# Stepwise mutation of a nanobody against a PIN-like domain protein

The target was a PIN-like domain-containing protein from *Photobacterium jeanii*.

Target sequence: MLTPESKSERKVILCKVGICFLNNLIPRRLMIVLKVIFVDAENVGLKPLDDINVSVLDKVLVFSNDETVKKHCELEMYHFLGGYPQNSNQADFYIIASLARLLSQMTVREISMTEIMLYSKDQSLLHAFRFQCELVGANSTFPLEEDIGDNVVNIKKSNSPEKQLLSLLHTPKTSTELQSILPLSKSDFTRVINDLIKSKRISRVPNKSKYWMRSASA

Starting nanobody, numbered sequentially rather than by an antibody scheme: QVQLVESGGGVVQPGRSLRLSCAASGSISNIALMGWYRQAPGKQRELVASINVGDGTTNYADSVKGRFTISRDNSKNTMYLQMNSLKPEDTAVYYCYALSVRSVGIFRWDFTDYWGQGTQVTVSS

Structure prediction before any mutation:
């Protein structure tokens, strides 16, 4: 009578489909109360953190082999993660491995309540980090990423029609809607769609076959 | 340890307004988020509005954006939901909700959910 319904809701969902469309039942951003902040300090240092509010519940992970950065982390009570090899890309590997380990330990509830942030300008690292978060439905944010999607795709001189099409699919859209927005001939549009299907970057929306969406593997 | 008491529910005509209140008492220092859930007959309970206690950020379900406003009075430990332009589909039991969060390790948190008993809102002609 007081709070019994929340337990039955969870069991019904799990019993019917194994993993049903939980995203449709719980809005993603309504419950975010935690931040986990990864800092690629070899790339961007610590200065970007001057402008953010970090609560006692938040965690800041700083990746560096630099002793000055270590001492700063001790003063700010950030978690310093160093000691990795000095070879090319070793910080990036450590960041991704640390992220994957963290995500594997988090409950579904912790993932739904946490904004996972990466401070870096390294595009390969941003893409890898985003991919790992997307695999588990985690909320990722990239404060230093250049804004490609907000100011129309052609302002950034991106002529990759694949990237333009994918950016439009932040919501599902029909082929007609996509063609009306993209400056592509009909034949070029068909080629781009087919290439994205072959690379498993897009698929049809279940039960709404006129609509395209980004594939979960992307 | 936390008790939530709702008030302000009732029966109103479409297009009218109601204001729900939720008074929180007890060990409230660790509450990180407060919000309102609702459950209509035959439907799943849904979160309709939330407010982050630390920074005041508010969030709304799409179905209520622009019509509902969540707010908090820290001096009275009271949360409010102003519901304007009510529709028959807003008919539901509305529950006050609070989330207590405590850090218990480097990457570990304890979560505790607190629920009010609910208040009925009925929108009908």

All structures and outcomes here came from computed predictions, not from measurements.

## Step 1: Y97→V

Binder Y97, in CDR3, rested against target M31 and hydrogen-bonded to target R109. In terms of predicted binding, Y97→V was a step backward from the starting design, which remained the reference for comparison.

V97 made no steady contact, and the binder shifted, losing the hydrogen bond from its S50 to the target backbone. Valine probably lacked the reach, as well as the hydroxyl, to replace tyrosine.

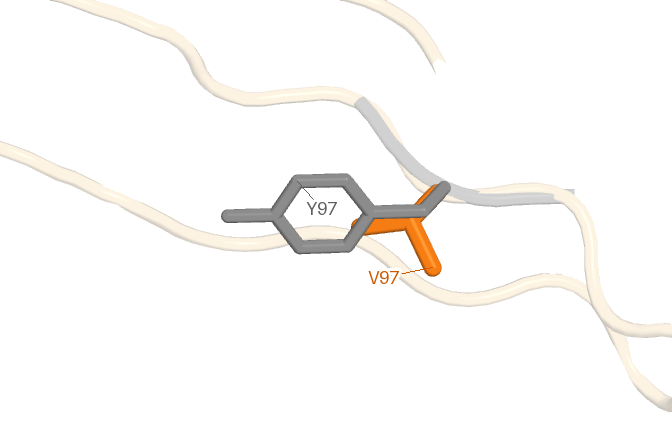
Y97→V with the old binder overlaid on the new pose, the old side chain gray and the new one orange; target residues, blue in other close-ups, are too distant to appear. Dashes in these pictures mark polar contacts in a single prediction; the text follows the consensus of the predictions, so the two can differ.

## Step 2: F107→L

In CDR3, binder F107 lay against target K59, L61 and L102. After F107→L, the predicted affinity was about the same, and the reference kept phenylalanine.

Leucine retained those partners and added target V36, suggesting that this largely hydrophobic patch did not require an aromatic ring.

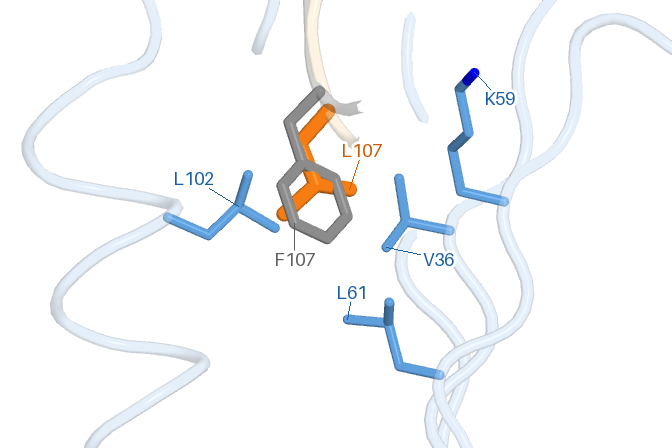
F107→L beside target V36, K59, L61 and L102.

## Step 3: S50→T

Binder S50, in CDR2, hydrogen-bonded to the backbone of target L30. The S50→T mutant looked like a wash in the predictions and was not kept.

Threonine preserved the bond and also leaned on L30. Its extra methyl group apparently added too little nonpolar surface to matter.

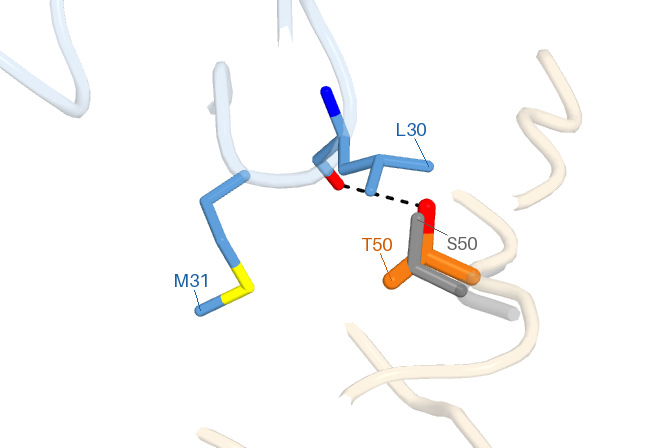
S50→T with target L30 and M31.

## Step 4: V101→Y

The binder's CDR3 residue V101 sat against target L57. For this binder, V101→Y was predicted to hinder binding severely, so valine stayed.

Tyrosine touched target L34 as well as L57, but the pose moved, and hydrogen bonds from binder S50 and W109 to the target backbone disappeared. The ring may have been too bulky to fit without disturbing the rest of the interface.

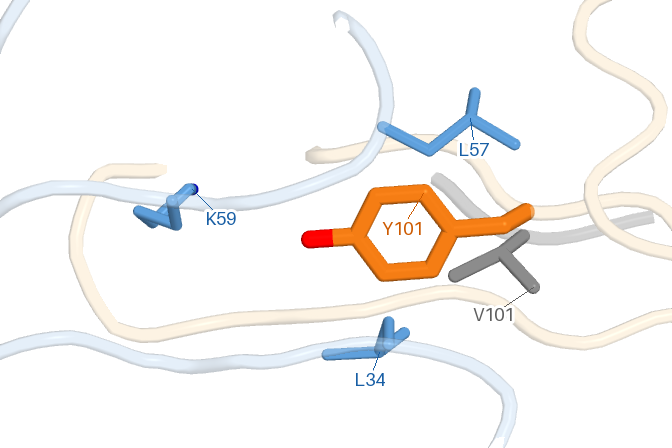
V101→Y near target L34, L57 and K59, with the old binder overlaid on the new pose.

## Step 5: R108→S

Binder R108, in CDR3, only grazed target E110. With R108→S applied, modelled binding stayed flat, and the reference was unchanged.

Serine made similarly faint contact with E110. Arginine and glutamate can form a salt bridge, but this pair seemed to have contributed little.

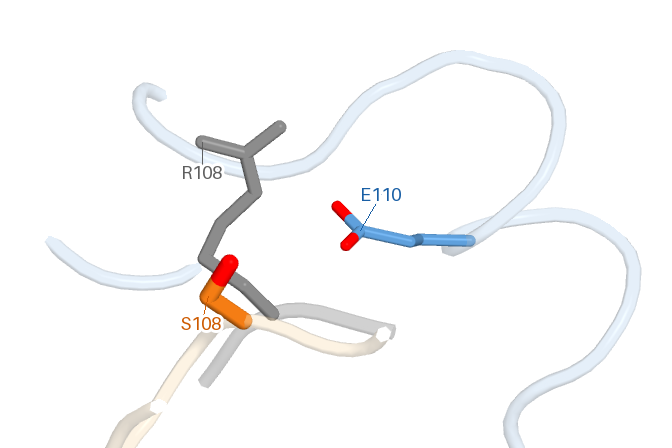
R108→S with target E110.

## Step 6: A32→D

In CDR1, binder A32 lightly brushed target V33 and L57. For the A32→D variant, the computed affinity held steady, and alanine was retained.

Aspartate just reached target I32 and L57. The pose shifted, with binder L33 trading target V33 for I32, among other exchanges. A short, charged side chain was perhaps tolerable because it stayed at the margin of this nonpolar surface.

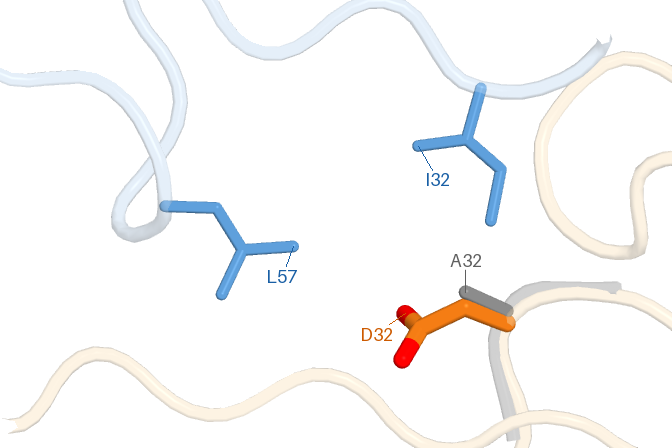
A32→D near target I32 and L57, with the old binder overlaid on the new pose.

## Step 7: A32→F

The same binder alanine, on the fringe of target V33 and L57, next became phenylalanine. In predicted binding, A32→F was a loss relative to the reference and was dropped.

The ring settled against target L57, so the contacts alone did not explain the decline. Its bulk may have been awkward to accommodate.

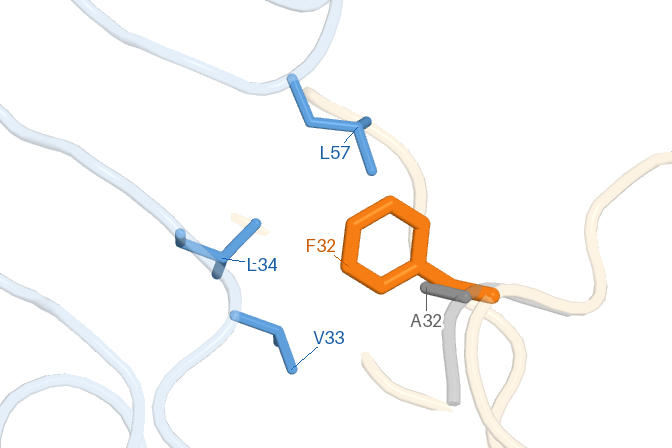
A32→F beside target V33, L34 and L57.

## Step 8: D113→K

Binder D113, in CDR3, formed a salt bridge with target R109. After D113→K, the expected affinity was lower, and the reference kept aspartate.

Lysine put a positive charge beside the positive R109. The binder shifted, and its framework residue L47 lost target L30 and M31. Turning attraction into repulsion was the likely cause.

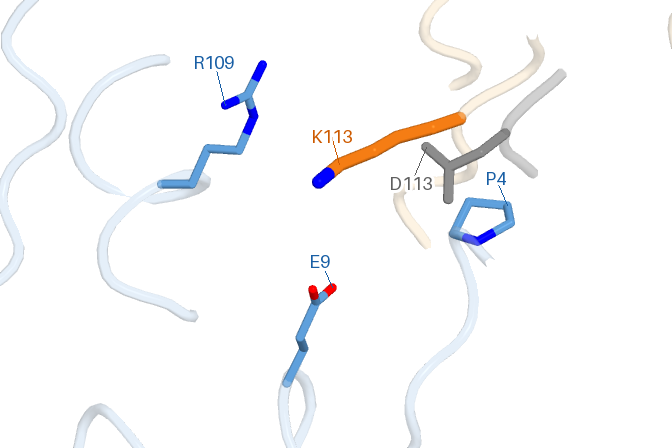
D113→K with target P4, E9 and R109.

## Step 9: F107→M

Methionine replaced binder F107, the neighbour of target K59, L61 and L102. The F107→M mutant looked neither better nor worse in the predictions and was not carried forward.

Like leucine, methionine held those contacts and added target V36. The patch seemed to accept sizeable hydrophobic side chains of different shapes.

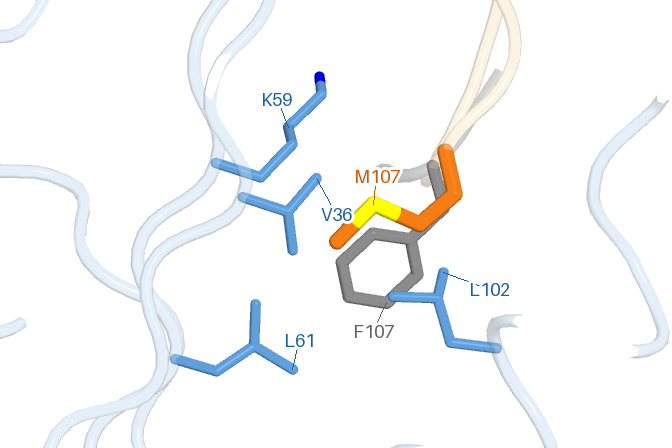
F107→M among target V36, K59, L61 and L102.

## Step 10: S50→M

Methionine at binder position 50 removed the hydroxyl of the serine that had bonded to the backbone of target L30. For this binder, S50→M was predicted to help binding, and the mutant became the reference.

M50 lay against target P27 and L30 in a shifted pose. Binder A32, L33 and L47 gained contacts with target V33, I26 and P27, respectively, while L33 and L47 left target M31, and L47 also left L30. A long, flexible, nonpolar side chain probably suited this hydrophobic stretch better than serine or threonine, although the new pose may also have contributed.

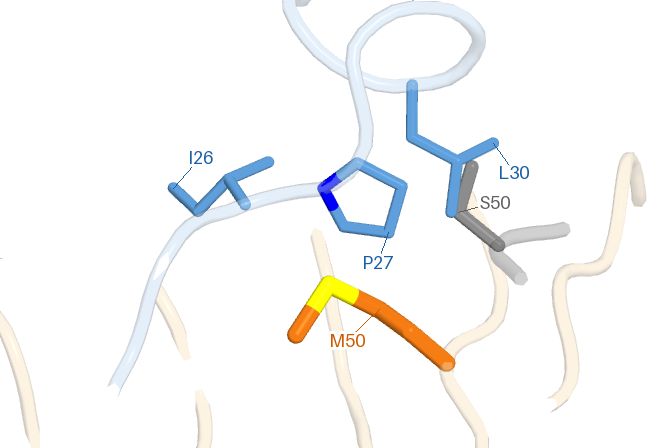
S50→M with target I26, P27 and L30.

## Step 11: R108→H

In the new reference, binder R108 made only glancing contact with target K59 and Q105. When R108→H was applied, predicted binding went down, so arginine stayed.

Histidine barely reached Q105, and the backbone of binder I106 lost its hydrogen bond to target K59. Since serine had been tolerated, albeit in the earlier pose, a disturbance of the loop by the ring seemed likelier than a need for positive charge.

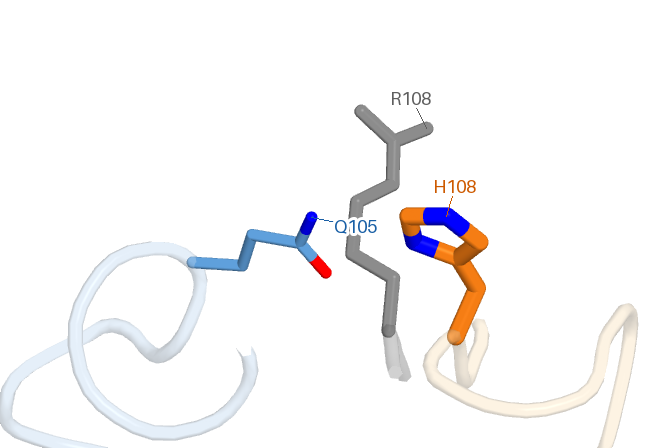
R108→H beside target Q105.

## Step 12: F111→D

Binder F111, in CDR3, nestled against target L34, E110 and M113. For the F111→D variant, the modelled affinity held roughly steady, and the reference stood.

Aspartate kept only E110, an unfavorable pairing of negative charges, and binder L33, L47 and M50 each lost some packing. New hydrogen bonds from binder N52 and W109 to the backbone of target I32 and L57, respectively, may have compensated.

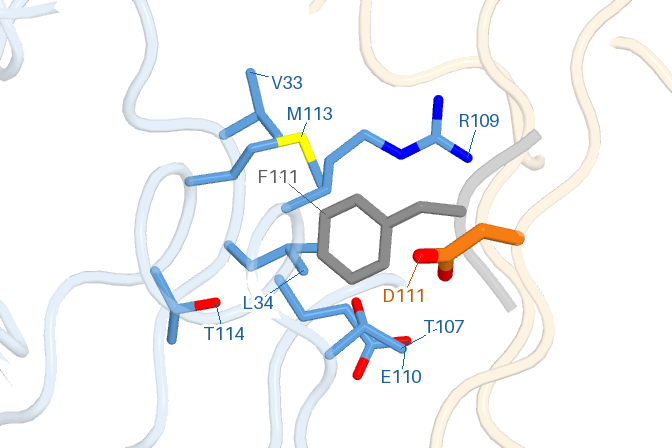
F111→D amid target residues including L34, R109, E110 and M113.

## Step 13: V101→W

Binder V101 now only skimmed target V33 and L57. In terms of computed binding, V101→W was a large step backward from the reference and was discarded.

Tryptophan contacted target L34 and L57, just as tyrosine had. Two large aromatics faring so poorly in different backgrounds suggested a size limit here, whatever contacts they added.

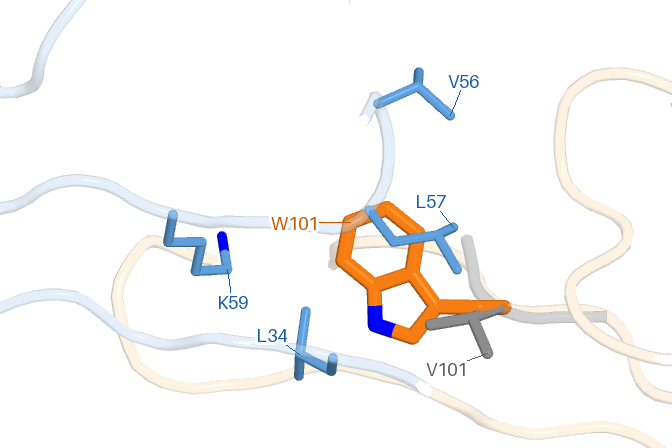
V101→W near target L34, V56, L57 and K59, with the old binder overlaid on the new pose.

## Step 14: A32→W

Binder A32 had rested on target V33 since the S50→M mutation. After A32→W, the predicted affinity was lower, and alanine again stayed.

Tryptophan contacted target L57 instead. The pose shifted, separating binder L33 from target I26 and binder M50 from target L30, and breaking the bond from binder I106 to target K59. Alongside the aspartate and phenylalanine results, this pointed to bulk as the problem.

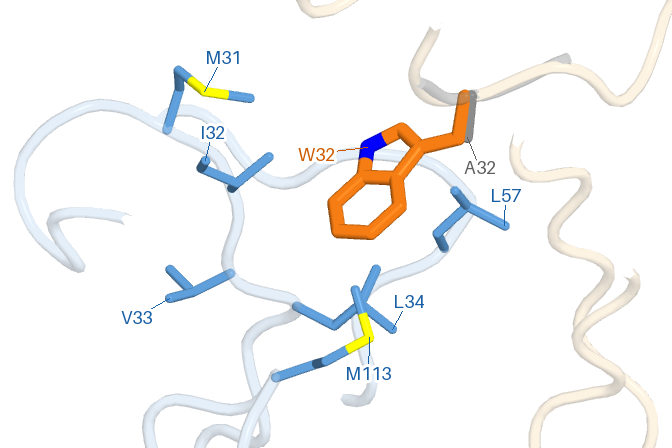
A32→W near target residues including V33, L34 and L57, with the old binder overlaid on the new pose.

## Step 15: W109→Q

In CDR3, binder W109 lay across target L34, V36, K59 and L102. The W109→Q mutant looked like an improvement in predicted binding and became the reference.

Glutamine kept the L34 contact and hydrogen-bonded to K59. Binder V101 also gained target L34, and binder F107 gained target L81. The amide plausibly gave the lysine a better polar partner, while the smaller side chain may have let its neighbours settle closer.

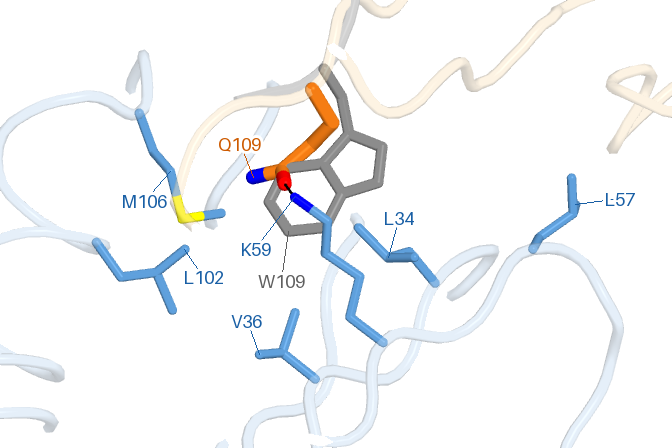
W109→Q with target residues including L34, V36, K59 and L102.

## The resulting design

The best design carried S50→M and W109→Q. Its predicted binding was far better than that of the starting nanobody, and its interface was modelled with confidence.

Final sequence: QVQLVESGGGVVQPGRSLRLSCAASGSISNIALMGWYRQAPGKQRELVAMINVGDGTTNYADSVKGRFTISRDNSKNTMYLQMNSLKPEDTAVYYCYALSVRSVGIFRQDFTDYWGQGTQVTVSS

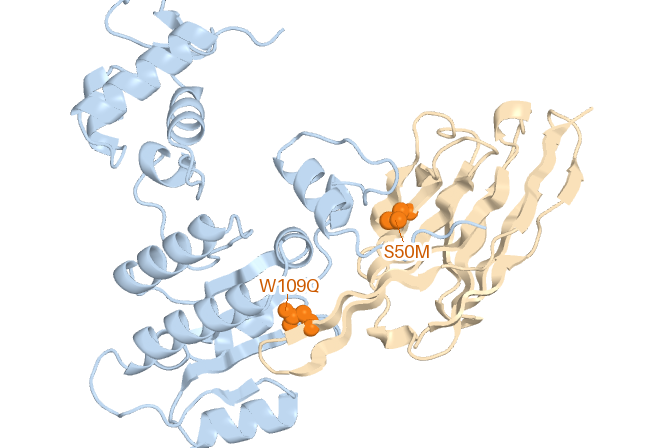
The final complex, with the target pale blue, the binder pale orange and the mutated side chains M50 and Q109 as orange spheres.

## What this target wants from a binder

The predictions favored nonpolar side chains along target I26, P27, L30, V33 and L34. Binder A32, L33, L47, M50, L99 and V101 covered this stretch, with methionine preferred at position 50 over small hydroxyl-bearing residues.

They also favored polar partners around target K59, supplied by binder S103, Q109 and the backbones of G105, I106 and R108. Binder D113 provided a negative charge opposite target R109. At binder position 107, facing target L61 and L102, phenylalanine, leucine and methionine served about equally, while binder F111 proved replaceable despite its hydrophobic contacts.

On the binder, the predictions argued most strongly against large aromatics at position 101. They also disfavored large aromatics at 32, lysine at 113, histidine at 108 and, at least in the starting pose, valine in place of Y97.